Mutating a minibinder against ribonuclease VapC

The target was ribonuclease VapC from Bacteroidota, and the sequence used may be one domain of the protein. The site spanned helices, strands and loops, mixing hydrophobic side chains with polar and charged ones.

Target sequence: MAAEKIICDTDVIIDYFDTRKSRHEETRIILEQKIGFQHILISSITKMELISGANNKADLHKISKDINRFGVLLINPEINLRAIDLVQSYRLSHGLAIADAMIAATAIQTELKLFTYNIKDFKFISKLSLYKPE

Starting minibinder, 77 residues: SRKLIVDHVPKYPGLEEEIKEIMEYLIEEYERYMRETGLDDDDVLLIIIKMAAKKRQEFAEKNGGKELFLVLRLEDQ

Here is the predicted structure of the unmutated complex.
């Protein structure tokens, strides 16, 4: 059975690493047992959001080591153009945030599903497929 | 030090051999930089990510604008 690569949103990755989060154990099981660690991807936006949470250089080093265990999908011109189109299409109607537009554009251009706990922030984007872990 | 794993999002079945050559090149460059520079593996990974970006641009130029999505990560032993 071919294992599916899944893009994980920032909230999912935070819940995976922070044992104090109420969804930590559920998230750990999904990422480790249902998806498989080698198939977890993050966008460059998510990497930047996680790095920006560092409080000092030692913290930054630890965060970097943790997140480099995941594959990172970089922005290219086609992802950037898609994100602009998404903002034009959904900002006024749904308040689509720029960061979410970039994350969704990454998923759309790669034809991969996005795993997020903030379903309502993404569900209106017609070309985006959301991962349902069950 | 950790091992570099290189993968890709499969979109172009007819180009898999060309993509495999790119991935092998990146692994060889990672191993060479790790041997030769004394840098931490996260620092070498950044160098290899920049090389991968150049390879994606070259791939697109050669193959009619096709987007190659390379996936690079470090794996603990």
């Amino acid at each position: 059975m071919a294992a599916e690569k899944i893009i994980c949103d920032t909230d999912v990755i935070i819940d995976y690493f922070d044992t104090r989060k109420s969804r930590h154990e559920e998230t750990r099981i999904i990422l480790e047992q249902k998806i498989g660690f080698q198939h977890i991807l993050i966008s460059s936006i998510t990497k930047m959001e996680l790095i920006s949470g560092a409080n000092n250089k030692a913290d930054l080093h630890k965060i970097s080591k943790d997140i480099n265990r995941f594959g990172v999908l970089l922005i290219n011109p086609e992802i950037n153009l898609r994100a602009i189109d998404l903002v034009q299409s959904y900002r006024l109607s749904h308040g689509l945030a720029i960061a979410d537009a970039m994350i969704a554009a990454t998923a759309i251009q790669t034809e991969l599903k996005l795993f997020t706990y903030n379903i309502k922030d993404f569900k209106f984007i017609s070309k985006l497929s959301l991962y349902k872990p069950e | 030090s950790r091992k570099l794993i290189v993968d890709h999002v499969p979109k172009y079945p007819g180009l898999e051999e060309e993509i495999k050559e790119i991935m092998e090149y990146l692994i060889e460059e990672y191993e060479r930089y790790m041997r030769e520079t004394g840098l931490d593996d996260d620092d070498v990974l950044l160098i290899i990510i920049k090389m991968a970006a150049k390879k994606r641009q070259e791939f697109a130029e050669k193959n009619g604008g096709k987007e190659l999505f390379l996936v690079l990560r470090l794996e603990d032993q």

Each candidate was made by mutating the running best and was then compared with it. All structures and binding outcomes here are predictions, with no affinity measurements behind them.

The first candidate, D41W, was a poorer predicted binder than the start. Asp41, in the binder's second helix, had formed a salt bridge with target Lys65. Tryptophan lay against target His61, Ser64 and Lys65 instead, and binder Asp42 lost its hydrogen bond to target Asn68. The added packing apparently did not repay the lost polar contacts.

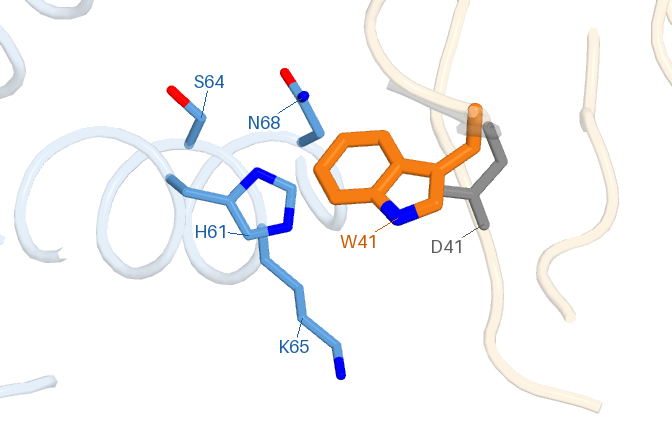
D41W with target His61, Ser64, Lys65 and Asn68, showing the old side chain in gray, the new one in orange and target residues in blue. The close-ups each come from a single predicted structure, whose polar contacts are dashed; the discussion ignores those that don't recur across predictions.

I49V was predicted to be harmless but brought no gain and was not kept. Both side chains, in the binder's second helix, only grazed target Leu74, so the shorter one probably had little to lose.

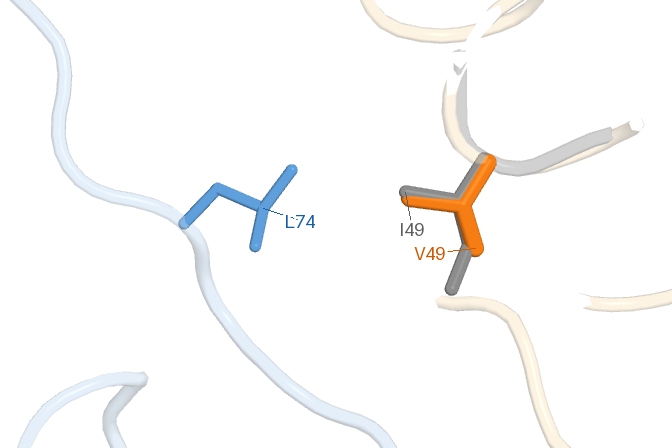
I49V beside target Leu74.

With I49W and V71L, the modelled interface deteriorated sharply, and the binder could not be placed reliably. Binder Val71, in the second strand, had rested on target Leu41 and Gly71. Tryptophan may have been too bulky near target Leu74, or leucine may have suited the strand less well than the β-branched valine.

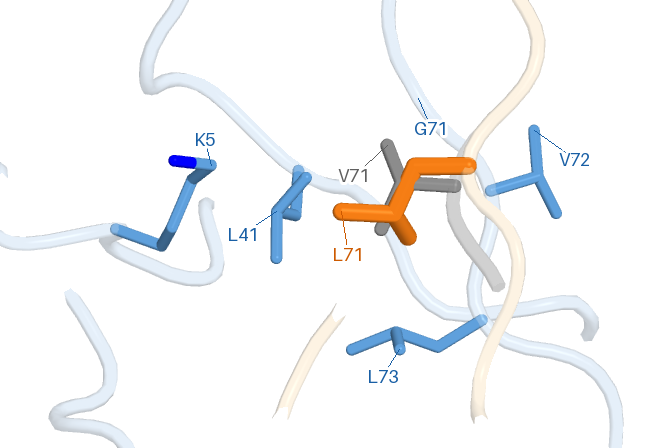
V71L with target Lys5, Leu41, Gly71, Val72 and Leu73.

K55F with R73Y was predicted to be harmful. Binder position 55 made no consistent target contact in either form. In the second strand, tyrosine kept the arginine's contacts with target Gln38, Arg69 and Phe70 and added Gly71, while binder Arg2 stopped packing against target Lys65. These contacts did not clearly explain the decline.

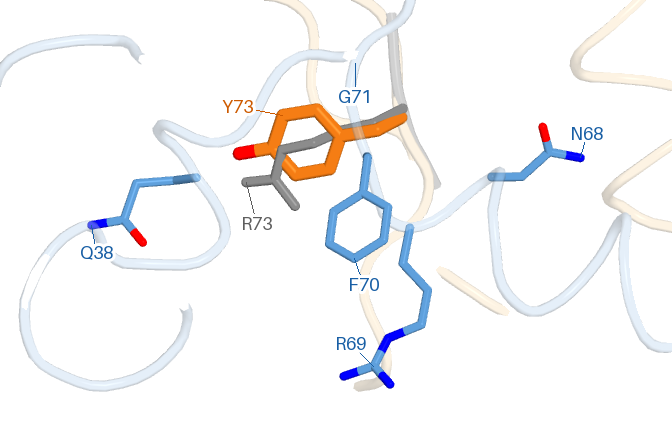
R73Y with target Gln38, Arg69, Phe70 and Gly71.

D40L and R73E gave a much poorer predicted binder, with no dependable model of the complex. Binder Asp40, in a loop, had only brushed target His61, whereas binder Arg73 had lain across target Gln38, Arg69 and Phe70. The shorter glutamate may have failed to cover that surface, though either mutation could have been responsible.

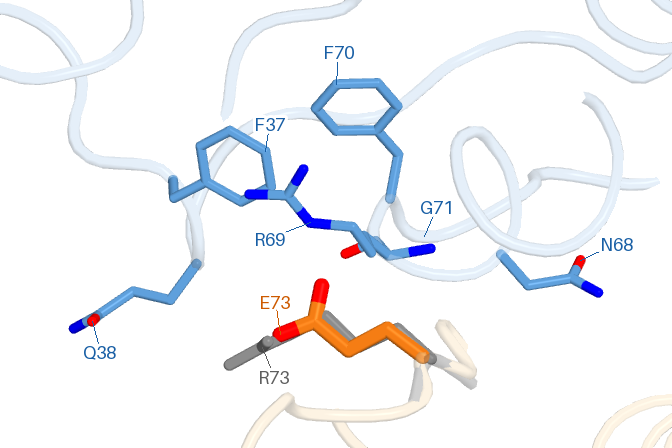
R73E laid onto the earlier design's pose, with target Gln38, Arg69, Phe70 and Gly71.

I49Q with L72E was predicted to be very harmful and left the binding mode uncertain. Binder Ile49 had lightly touched target Leu74, and binder Leu72, in the second strand, had skimmed target Phe70, Gly71 and Val72. Polar groups may have been costly beside this hydrophobic patch, or may have disturbed the binder's own fold.

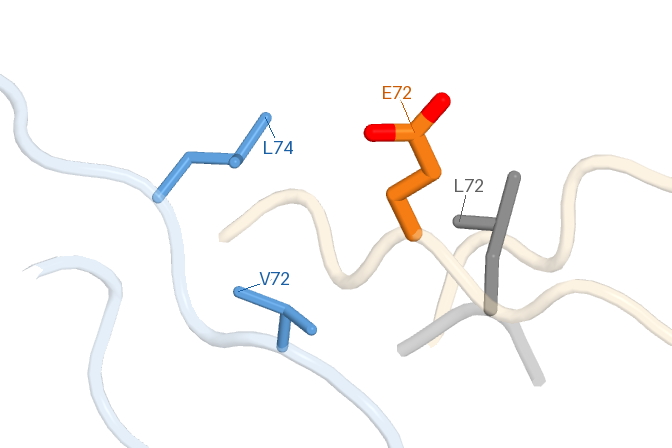
L72E near target Val72 and Leu74.

After D40G and E67R, the modelled interface deteriorated so far that no arrangement could be trusted. Binder Glu67, in a loop, had hydrogen-bonded to target Asn76 and Gln109 and touched Glu78. Arginine reversed its charge and replaced hydrogen-bond acceptors with donors, while glycine may have loosened the loop near target His61. The two effects could not be separated.

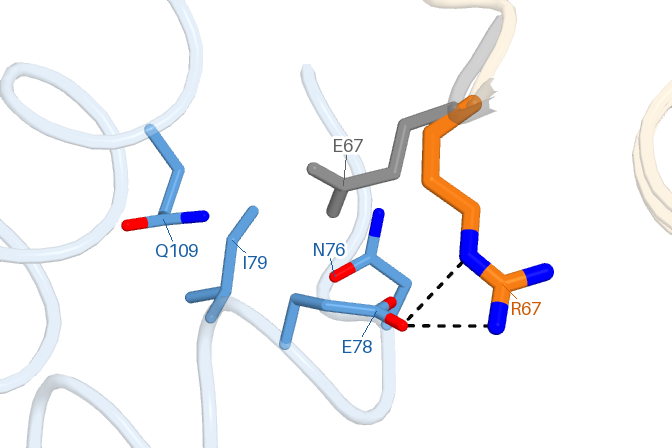
E67R with target Asn76, Glu78, Ile79 and Gln109.

The candidate carrying R2W and F69K was a far poorer predicted binder and had no convincing placement. Binder Arg2 had hydrogen-bonded to the backbone of target Lys65, and binder Phe69 had sat against target Leu73, Gln109 and Thr110. Both loop contacts were probably at risk, since tryptophan lacks arginine's flexible reach and lysine has no flat ring to pack.

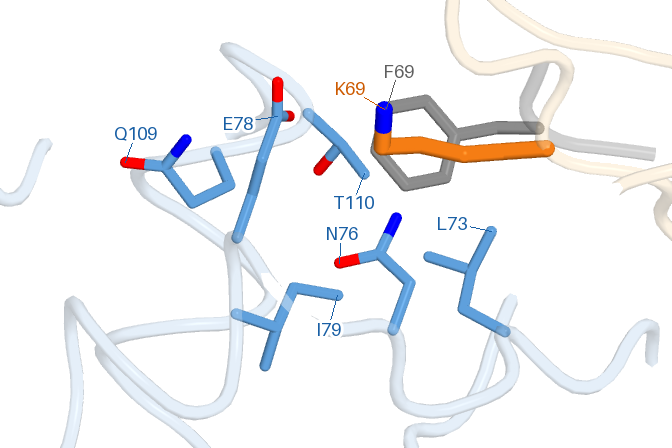
F69K with target Leu73, Ile79, Gln109 and Thr110.

D42L with F69L was predicted to be strongly harmful, leaving the complex poorly defined. Leucine could not reproduce the hydrogen bond from Asp42, in the binder's second helix, to target Asn68. At binder position 69 it preserved hydrophobicity but removed the ring, which may have mattered, although neither mutation was tested alone.

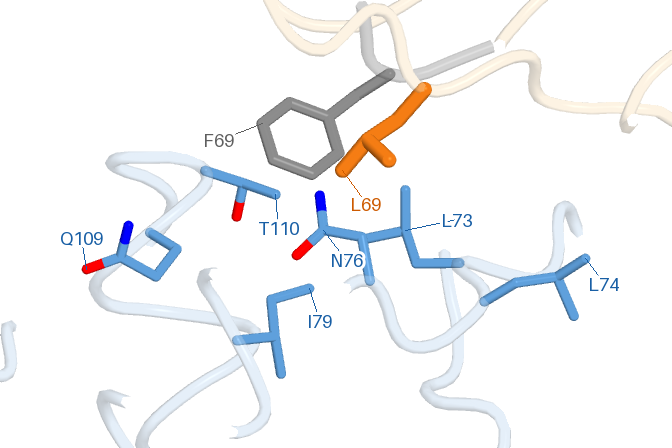
F69L with target Leu73, Asn76, Gln109 and Thr110.

I49L improved the modelled interface and became the running best. Where isoleucine had scarcely reached target Leu74, leucine packed against both Val72 and Leu74 of the target. The two side chains are the same size, but leucine branches farther from the backbone, which likely brought its methyl groups onto this hydrophobic patch. It also generally suits helices better.

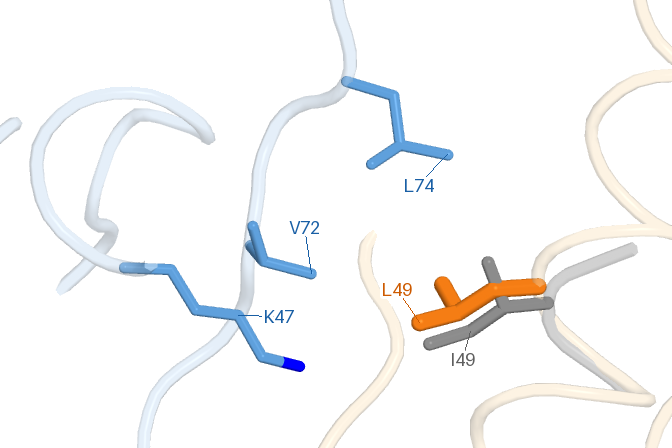
I49L with target Lys47, Val72 and Leu74.

Adding V9S and D41E produced a much poorer predicted binder. Binder Val9, in a loop, had leaned on target Leu112, and binder Asp41 had paired with target Lys65. Neither replacement held a steady contact, and binder Glu67 lost its hydrogen bond to target Gln109. Serine was probably too small and polar to pack, and keeping the negative charge did not preserve the salt bridge here.

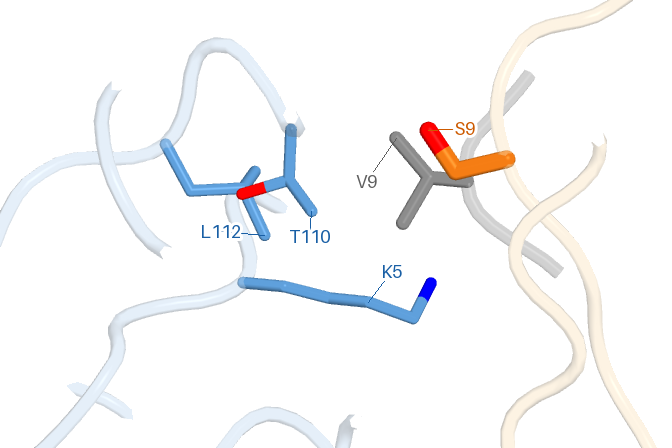
V9S with target Lys5, Thr110 and Leu112.

F69Y with V71I was predicted to be helpful, and both joined I49L in the running best. Binder Tyr69 kept the ring against target Gln109 and Thr110, reached Asn76 and Ile79, and hydrogen-bonded to Glu78. Binder Ile71 retained target Leu41 and Gly71 and added Lys5 and Leu73. Nearby, binder Val9 shifted from target Leu112 to Thr110, and binder Glu67 traded its hydrogen bond to target Gln109 for packing against Asn76 and Pro77. Each mutation extended the old shape by one small group, which may explain the pair's gain.

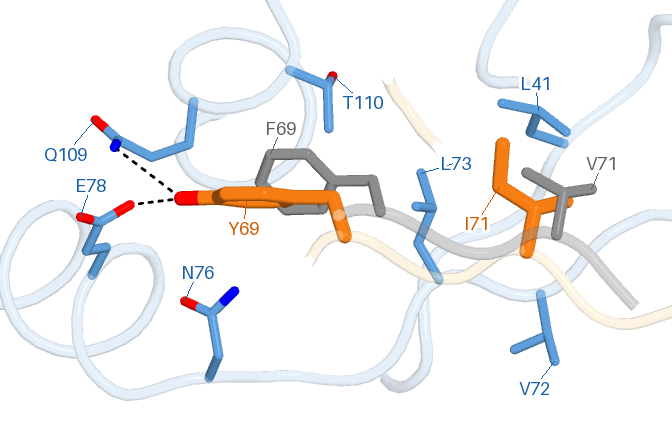
F69Y and V71I with target Leu41, Leu73, Asn76, Glu78, Gln109 and Thr110.

With I71W and R73K, the modelled interface deteriorated. Tryptophan touched the same target residues as isoleucine, but binder Asp7 lost its salt bridge to target Lys5, perhaps through crowding. Binder Lys73 lacked the arginine's contact with target Gln38, and binder Arg2 no longer lay against target Lys65. A new backbone hydrogen bond between binder Leu70 and target Leu74 evidently did not compensate.

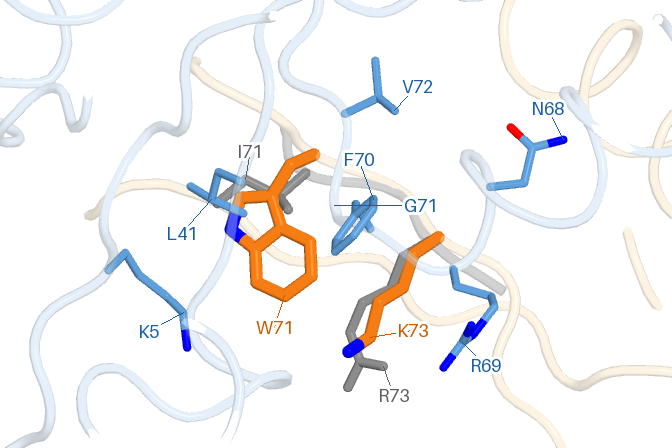
I71W and R73K with target Lys5, Leu41, Arg69, Phe70 and Gly71.

L45I and R73M were together predicted to be very harmful. Leu45, in the binder's second helix, had packed against target Asn68, which isoleucine hardly reached. Methionine kept the arginine's contacts with target Gln38, Phe70 and Gly71 but lost Arg69, which formed a salt bridge with binder Asp76. Looser packing at either position may have contributed.

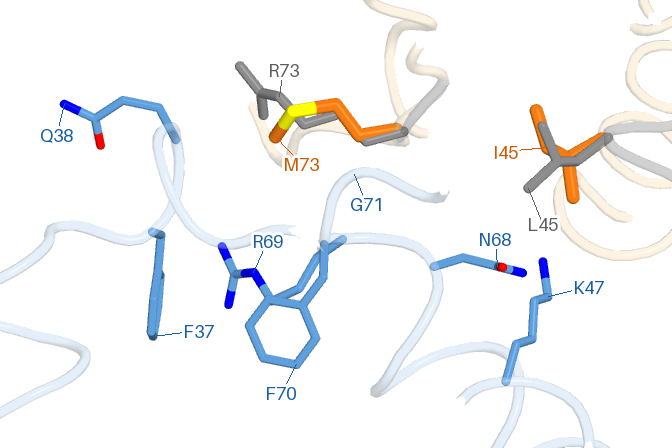
L45I and R73M with target Gln38, Asn68, Arg69, Phe70 and Gly71.

D42V gave a better predicted binder and was carried forward. In the running best, binder Asp42 had made a salt bridge with target Lys65 and a hydrogen bond with Asn68. Valine gave up both, stayed against target Ser64 and Lys65, and added His61, which also gained a hydrogen bond from binder Asp40. A compact nonpolar group may have fitted this helical surface while avoiding the cost of stripping water from a carboxylate.

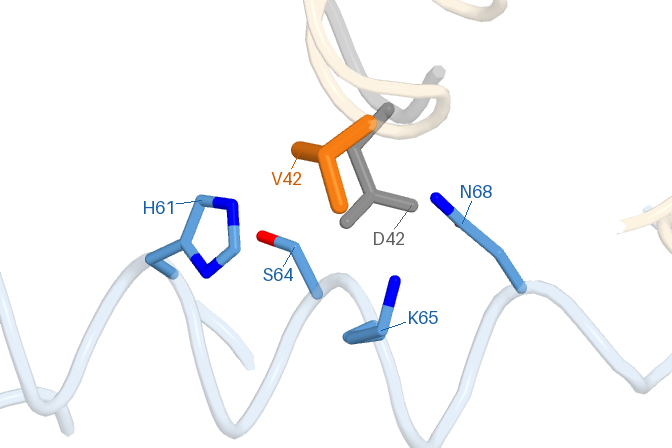
D42V with target His61, Ser64, Lys65 and Asn68.

L45F with L46E improved the modelled interface, making a new running best. Binder Phe45 kept the contact with target Asn68 and extended to Val72. Next to it in the helix, Leu46 had made no lasting target contact, whereas glutamate formed a salt bridge with target Lys47. Together these gains apparently outweighed the loss of binder Asp41's salt bridge and Arg2's packing with target Lys65, and of binder Val42's contact with target Ser64.

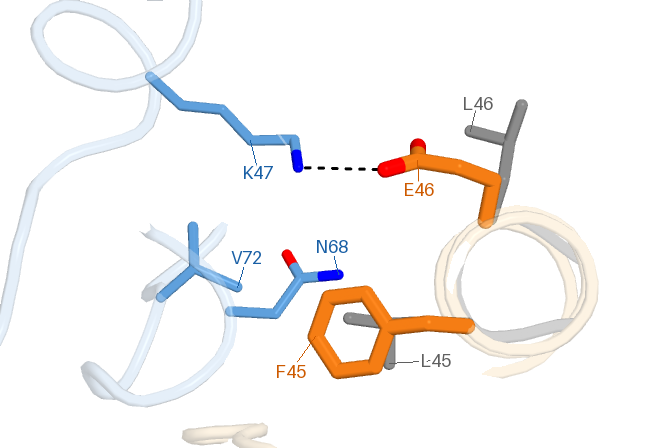
L45F and L46E with target Lys47, Asn68 and Val72.

K54E with E67V left predicted binding essentially unchanged, and the pair was not kept. Binder position 54, in the second helix, had no stable target contact either way. Binder Val67 still touched target Asn76 and Glu78 but not Pro77. Binder Arg56 gained a hydrogen bond to the backbone of target Ile75 while binder Tyr69 lost one to target Gln109, so the changes may have offset each other.

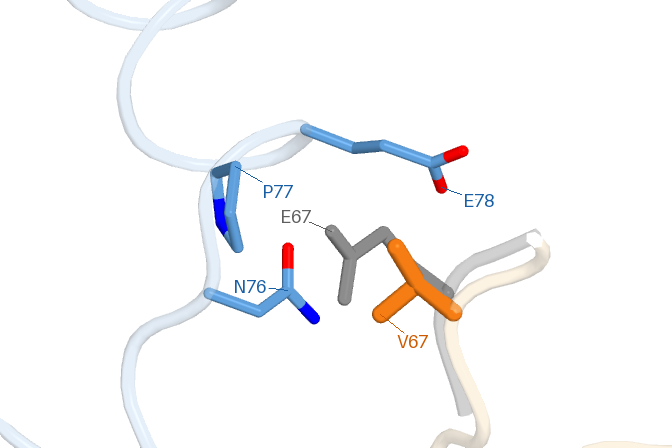
E67V with target Asn76, Pro77 and Glu78.

The best design overall carried D42V, L45F, L46E, I49L, F69Y and V71I. It was a far better predicted binder than the start, and its interface was modelled with confidence.

Final sequence: SRKLIVDHVPKYPGLEEEIKEIMEYLIEEYERYMRETGLDDVDVFEIILKMAAKKRQEFAEKNGGKELYLILRLEDQ

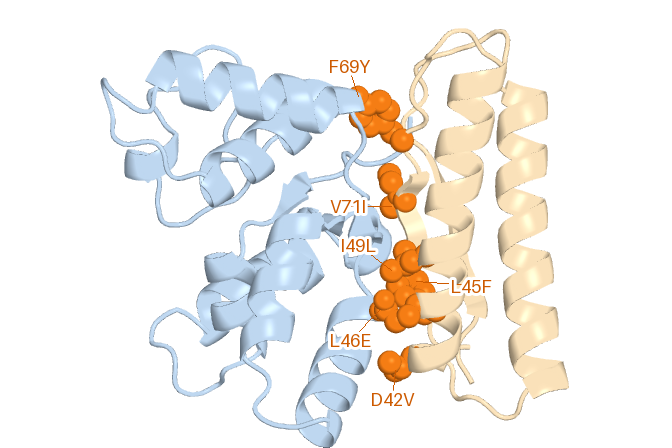
The final complex, with the target in pale blue, the binder in pale orange and side chains that differ from the start as orange spheres.

The predictions favored a binder whose second strand ran along the target, with backbone hydrogen bonds from binder Leu72 to target Val72 and from binder Leu74 to target Asn68. In and beside that strand, they favored an aromatic ring with a hydroxyl at binder position 69, a medium β-branched side chain at 71 and arginine at 73. On the binder's second helix, they favored a small hydrophobic residue at 42, an aromatic at 45, an acid at 46 facing target Lys47, and leucine at 49 against target Val72 and Leu74. Only the gains at 42 and 49 were isolated by single mutations.

The predictions disfavored tryptophan at binder position 41. From paired mutations, and so less certainly, they also argued against tryptophan at 49 or 71, polar side chains at 9, 49 or 72, removing the ring at 69, and replacing binder Arg73.